# Designing a minibinder against a RelE/ParE family toxin

The target was a type II toxin-antitoxin system RelE/ParE family toxin from Microbacteriaceae.

Target sequence: MKLDALKPGFGDDLDDLIAREGGGAASPHPLAVRVIGLLALVASGDLAGLPLEGRKSTADLSDCRKIYFDLDPRELRPRFRLVYRLLPNEDRATRVQAVAVGRRADLDAYARAARNLGRP

Starting binder sequence: GYFERYADRLMELASDPALIRRFKAIARSKDFEELARRFKAENRDDPDLLRFFDVTVELRRAR

Structure prediction before any mutation:
Amino acid sequence: MKLDALKPGFGDDLDDLIAREGGGAASPHPLAVRVIGLLALVASGDLAGLPLEGRKSTADLSDCRKIYFDLDPRELRPRFRLVYRLLPNEDRATRVQAVAVGRRADLDAYARAARNLGRP
Amino acid sequence: GYFERYADRLMELASDPALIRRFKAIARSKDFEELARRFKAENRDDPDLLRFFDVTVELRRAR
């Protein structure tokens, strides 16, 4: 599958995350490289995220999946969450689209994903 | 942002099936350290590829 990033919003989410986390002058930033590596694993069929389920949510994100991650892939309590979806749908997927990224605390990933997708 | 600055190159690399097959083969090999050294030597002039290799192979070996 090919990789894609939802515009607008995903790039801003990643920039916000990098600014909050710091991590020096490395270019590209390790968090950005990690995100693309995770999307590549999804695109090759070697990783599948967990569904964002919510039967009574005001934003319908049932077409999205999440991956918890950190810079150390063996981390037991990862700090970050990546939200993606398969386009045009999971049955006929030709693209993996990055939707949102942020810290896993609270509902941040849901709020970012809903906003980026333009869903109430 | 960081994603936009290098995304085209890294997305192209991530979409190359031959490259991904090489990464899988290296990650699963009992000769991982030697094959990884050889891959990095062959591609020493492409730092984006080397960083993508390191992160992606690390992720594959953690599974």
């Amino acid at each position: 599958m090919k990789l894609d990033a939802l515009k607008p919003g995903f790039g801003d989410d990643l920039d916000d995350l990098i600014a909050r986390e710091g991590g020096g002058a490395a270019s590209p930033h390790p968090l950005a490289v990690r995100v693309i590596g995770l999307l590549a694993l999804v695109a090759s069929g070697d990783l599948a995220g967990l569904p964002l389920e919510g039967r009574k949510s005001t934003a319908d994100l049932s077409d999205c999946r999440k991956i918890y991650f950190d810079l150390d892939p063996r981390e037991l309590r990862p700090r970050f969450r990546l939200v993606y979806r398969l386009l045009p749908n999971e049955d006929r997927a030709t693209r993996v689209q990055a939707v949102a990224v942020g810290r896993r605390a609270d509902l941040d990933a849901y709020a970012r994903a809903a906003r980026n997708l333009g869903r109430p | 942002g960081y994603f936009e600055r290098y995304a085209d190159r890294l997305m192209e690399l991530a979409s190359d099936p031959a490259l991904i097959r090489r990464f899988k083969a290296i990650a699963r090999s009992k000769d991982f350290e030697e094959l990884a050294r050889r891959f990095k030597a062959e591609n020493r002039d492409d730092p984006d590829l080397l960083r993508f290799f390191d992160v992606t192979v690390e992720l594959r070996r953690a599974r």

All structures and effects on binding were computed by a predictive model, not measured.

## Binder helices 1 and 4

The first variant combined Y6S in helix 1 with R60F in helix 4. The starting binder could not be placed reliably on the target, so neither old residue had assignable contacts. The variant showed greatly improved predicted binding and became the parent sequence. Binder F60 lay against target L41 and D46, while S6 only grazed target S27. An aromatic ring beside an exposed leucine plausibly helped, although neither change was tested alone.

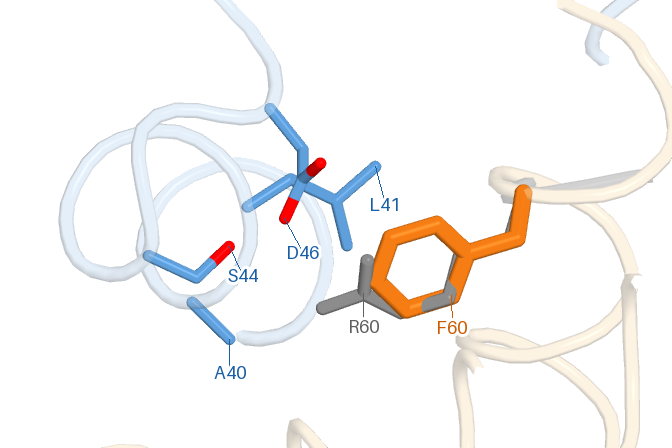
R60F near target A40, L41, S44 and D46, with the old side chain gray, the new one orange and target residues blue. The close-ups each come from a single predicted structure, whose polar contacts are dashed; some don't hold up in repeat predictions, and the text doesn't count them.

Next came E4R and L10A. Binder E4 had brushed target G11, and L10 had nestled among target P28, V33 and I36. With both introduced, binding was predicted to weaken sharply. R4 skimmed target D15, A10 kept only I36, and binder Y2 lost its hydrogen bonds to the target. Alanine was probably too short to cover this nonpolar patch.

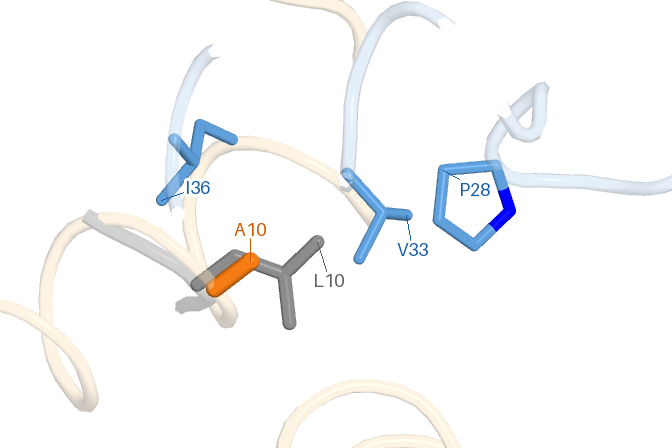
L10A beside target P28, V33 and I36.

A7G and F60L altered a light contact with target I36 and the ring lying against target L41 and D46. The predicted outcome for engagement of the target was essentially no change, and the parent sequence stayed. Both new residues kept the same partners, suggesting that position 60 could use an aliphatic side chain as well as an aromatic one.

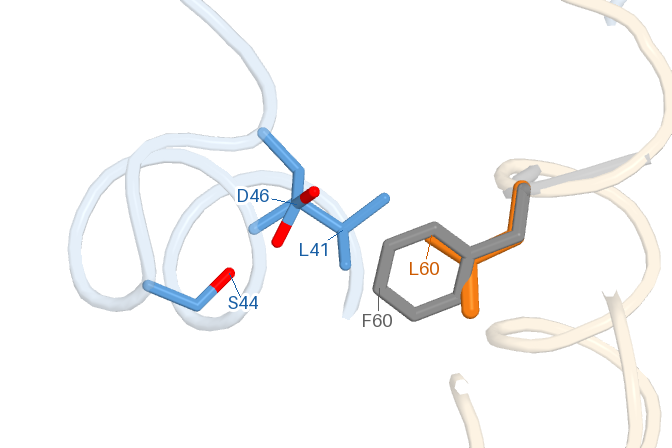
F60L beside target L41, S44 and D46.

## Around the target's first strand and main helix

M11A and E58L were tried together. Binder M11 had rested on target L3, D4 and I36, while E58 had formed a salt bridge with target R34 and touched P73. The takeaway was that predicted binding deteriorated severely, with no reliable placement left. Losing nonpolar bulk, the charge pair or both could have been responsible.

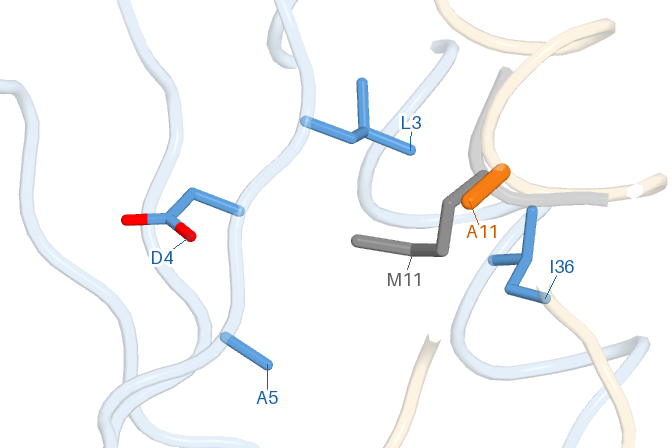
M11A beside target L3, D4, A5 and I36.

M11F revisited that methionine, together with R63Q at the binder's end, where arginine had touched target L47 and hydrogen-bonded to the backbone of D46. This variant showed improved predicted binding and became the parent sequence. F11 kept methionine's partners and added target A5 and L39, while Q63 lay against target L41. The ring probably filled the space between strand and helix more fully, though Q63 may have contributed.

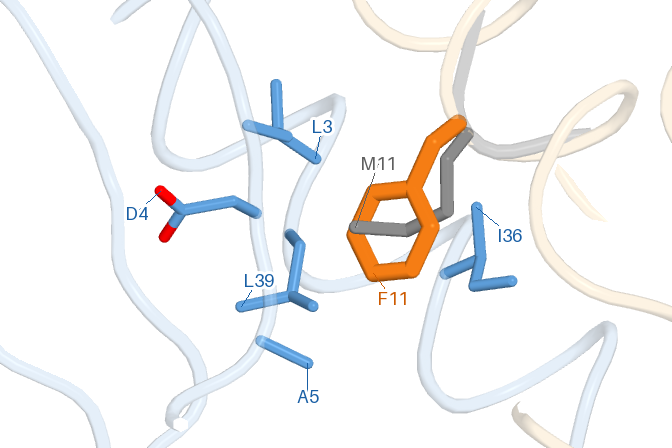
M11F among target L3, D4, A5, I36 and L39.

F3M and L59A followed. Binder F3 had covered target A5, F10, G11 and L14, with a backbone hydrogen bond to D15, and L59 had covered target G37, L38 and L41. Once these changes were introduced, binding was expected to weaken. M3 lost A5 and the hydrogen bond, A59 made only glancing contacts, and binder E58 switched from target R34 to R74. Target G37 has no side chain, so its surface probably needed a larger partner than alanine.

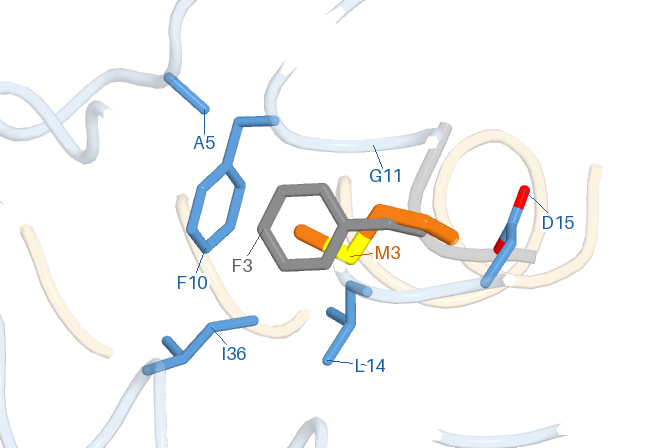
F3M near target A5, F10, G11, L14, D15 and I36.

F11G and F60W replaced two binder phenylalanines, one between the target's first strand and I36, the other against target L41 and D46. The outcome for engagement was a large predicted loss, and the binder no longer had a dependable position. Glycine removed the whole side chain and tends to destabilize helices, so tryptophan's own effect could not be judged.

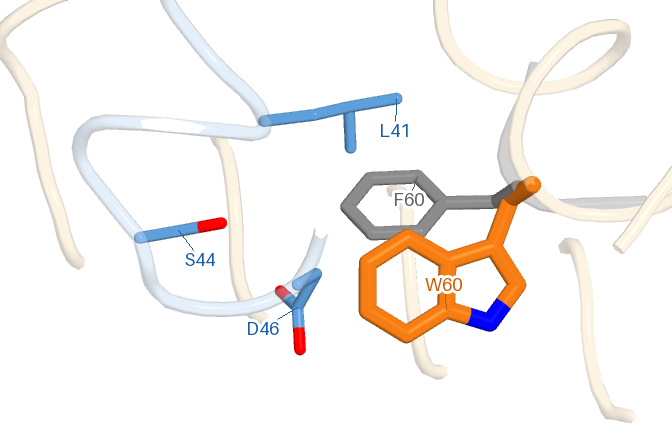
F60W beside target L41, S44 and D46.

F11L was paired with L59A, again changing the ring over target L3, D4, A5, I36 and L39 and the leucine over target G37, L38 and L41. Here, the takeaway was a steep decline in predicted binding. L11 reached only I36, A59 made faint contacts, and binder E58 lost its bridge to target R34. The decline exceeded that of the earlier L59A variant, suggesting that branched leucine lacked the reach of methionine or phenylalanine.

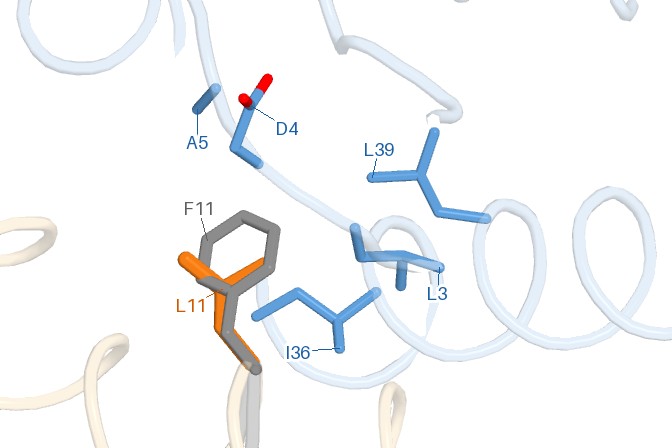
F11L near target L3, D4, A5, I36 and L39.

## Helix 4 along target P28, V33 and R34

V55D and E58V changed a valine resting on target V33 and R34 and the glutamate that bridged to R34. The variant showed largely unchanged predicted binding and was not kept. D55 preserved valine's contacts and formed its own salt bridge with R34, while V58 still touched target P73. The negative charge had moved one helical turn, apparently compensating for the lost glutamate.

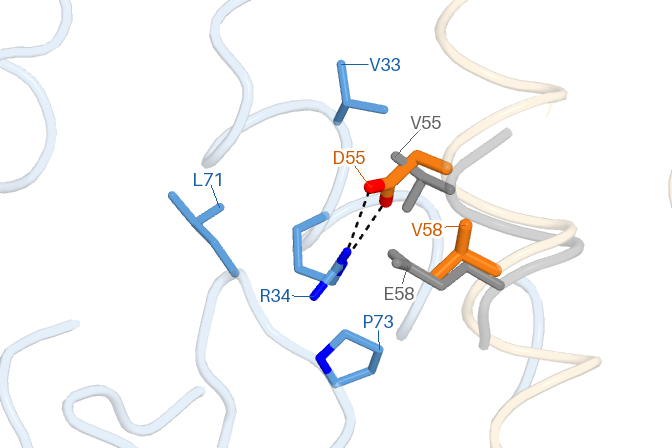
V55D and E58V near target V33, R34, L71 and P73.

E58V was then combined with R51L, whose arginine had leaned on target P28. With this pair introduced, binding was predicted to weaken greatly. L51 touched target P28 and V33, but binder Y2 and F52 lost contact with target I18 and I36, respectively. No aspartate replaced the bridge to R34 this time, a possible explanation, although removing R51 may also have mattered.

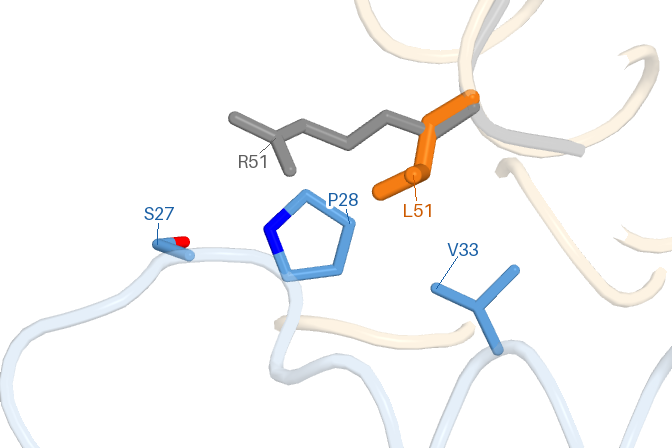
R51L beside target S27, P28 and V33.

## Beside target I36 and K2

A7V and T56V introduced two valines. In the parent sequence, A7 had no consistent target contact, and T56 just reached target G37 and L41. The predicted outcome for engagement was an improvement, and this variant became the parent sequence. V7 now met target I36, binder I20 regained target A40, and V56 remained marginal. Extra nonpolar cover for I36 was a likely reason, but the two changes were not separated.

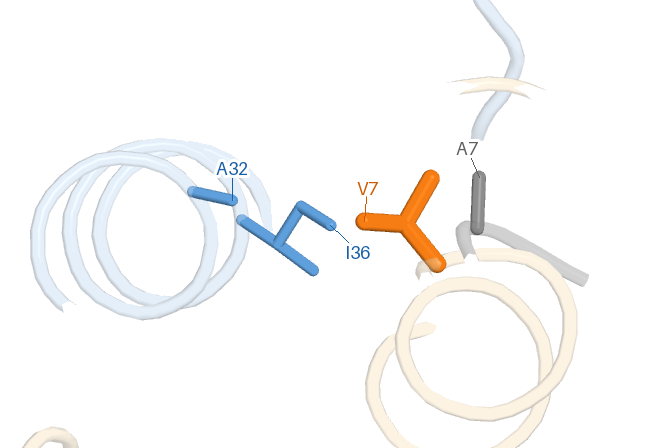
A7V beside target A32 and I36.

S15Y and Q63R altered binder residues that hydrogen-bonded to the target backbone, at L3 and D46 respectively. The takeaway was that modelled binding deteriorated markedly. R63 kept its bond, whereas Y15 lost the bond to L3 and lay against target K2. A small hydroxyl side chain probably suited the strand's edge better than a bulky ring, though arginine had also been present before an earlier gain and could share the blame.

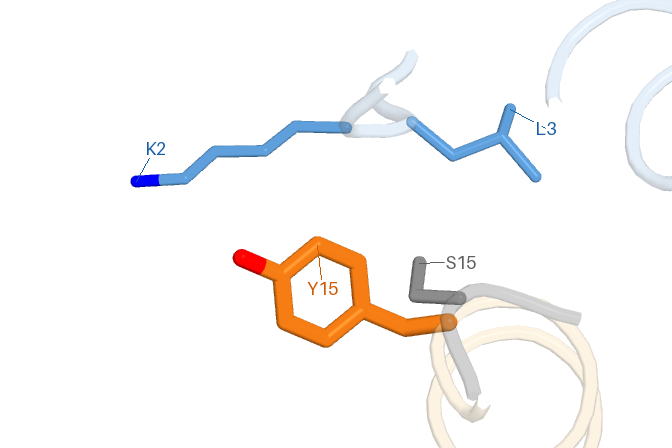
S15Y beside target K2 and L3.

## The interface rim and the binder's amino terminus

D8E and F32Y changed two binder residues with no lasting target contacts. The variant showed about the same predicted binding, and the parent sequence was retained. Neither new residue engaged the target, as expected for conservative changes away from the interface.

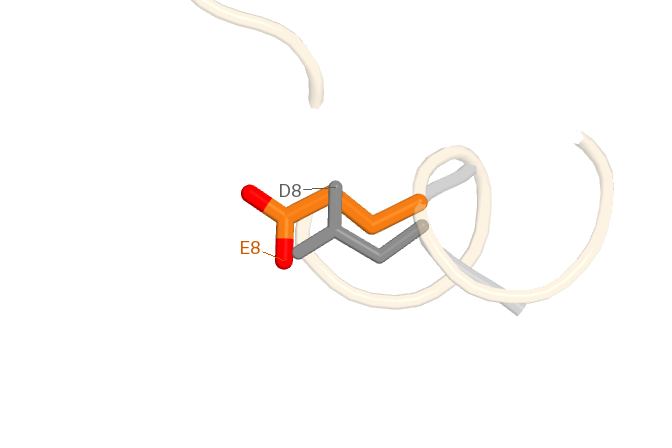
D8E, with no target residue close enough to be drawn.

G1P came with V55T. Binder G1 had grazed target D15, and V55 had sat on target V33 and R34. With both introduced, binding was predicted to stay about level, so neither was kept. P1 had no persistent contact, while T55 retained both partners, presumably because threonine shares valine's branched shape.

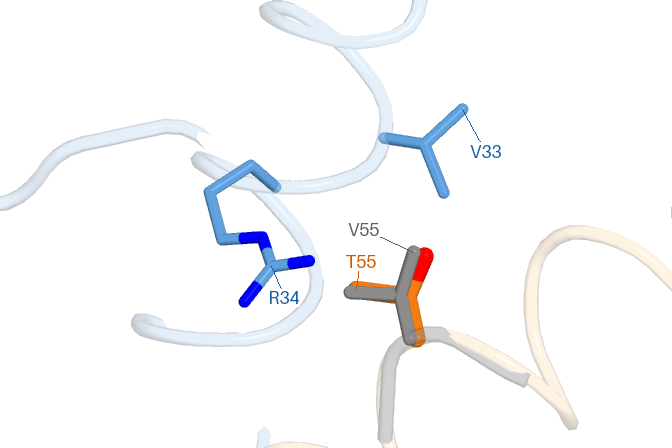
V55T beside target V33 and R34.

G1P was next paired with D48V, whose aspartate had brushed target S27 and P28. The predicted outcome for engagement was no appreciable change. V48 settled against P28, and P1 again stayed clear of the target. The added nonpolar contact seemed too peripheral to matter, and the parent sequence stood.

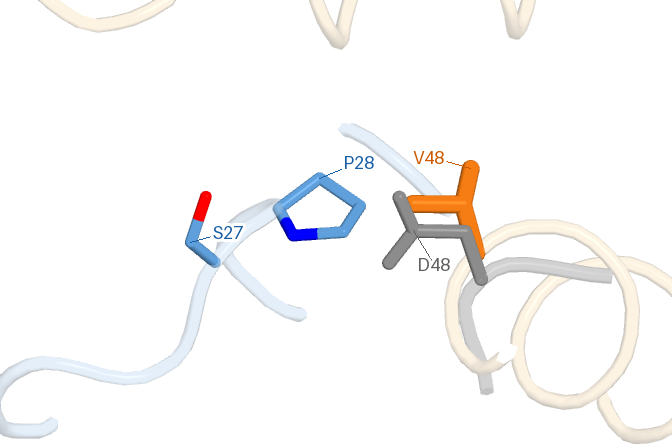
D48V beside target S27 and P28.

Another variant joined G1P to P17A, in helix 2, where proline had made no regular target contact. The takeaway was that predicted binding held steady, leaving the parent sequence in place. P1 skimmed target D15 and A17 engaged nothing, suggesting that neither position carried much of the interface.

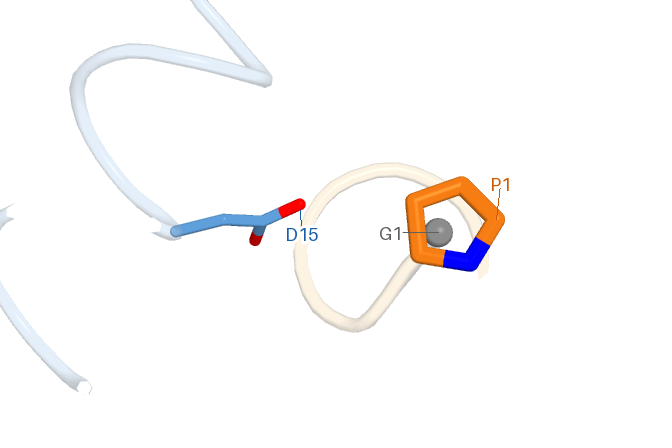
G1P beside target D15.

S6Y and D48S changed two binder residues in light contact with target S27 and P28. This variant showed essentially unchanged predicted binding and was set aside. Y6 lay against both residues and S48 grazed P28, but binder Y2 and F3 lost some contacts. Restoring tyrosine carried no clear cost here, pointing to R60F as the likelier source of the first gain.

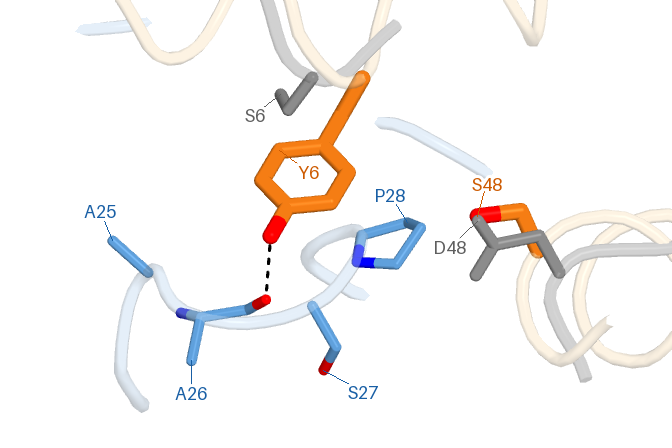
S6Y and D48S near target A25, A26, S27 and P28.

F3Q and L10I altered the ring over target A5, F10, G11 and L14 and the leucine among target P28, V33 and I36. When both were introduced, binding was expected to remain similar, and the parent sequence was kept. Q3 hydrogen-bonded to target S27 instead, and I10 retained P28 and I36. The contacts did not explain why losing so much aromatic surface cost so little, but the result cast doubt on F3M as the cause of the earlier loss.

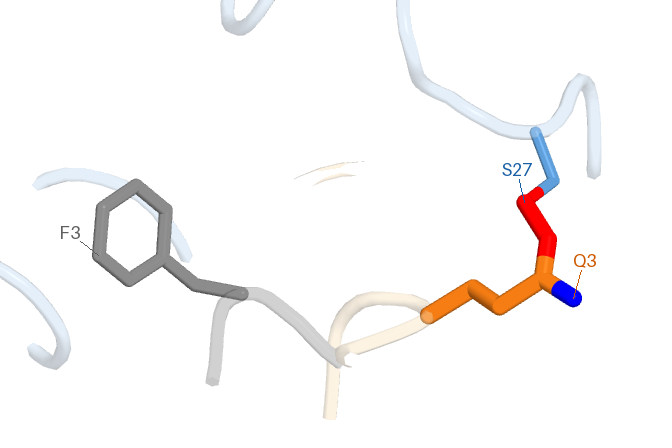
F3Q near target S27, with the old binder laid onto the new pose.

## What this target wants from a binder

The best design carried Y6S, A7V, M11F, T56V, R60F and R63Q. It had a confidently modelled interface and far better predicted binding than the start.

Final binder sequence: GYFERSVDRLFELASDPALIRRFKAIARSKDFEELARRFKAENRDDPDLLRFFDVVVELFRAQ

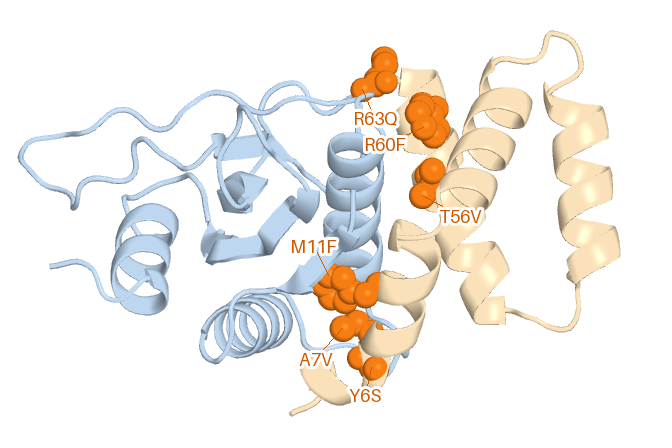
The final complex, with the target pale blue, the binder pale orange and side chains that differ from the start as orange spheres.

The predictions favored nonpolar cover for the target's main helix, although paired changes left individual contributions uncertain. On binder helix 1, that meant valine at 7, leucine or isoleucine at 10 and phenylalanine at 11, all meeting target I36, with F11 also reaching the first strand. On helix 4, it meant leucine at 59 over target G37, L38 and L41, and phenylalanine or leucine at 60 against L41.

The favored polar features were a small hydrogen-bonding residue at binder position 15, facing the backbone of target L3, and an acidic residue at 58 or 55 to pair with target R34. Binder positions 1, 3, 6, 8, 17, 32 and 48 appeared more tolerant.

The predictions disfavored variants with alanine at binder positions 10 or 59, alanine, glycine or leucine at 11, or a bulky ring at 15, and those that left target R34 without an acidic partner.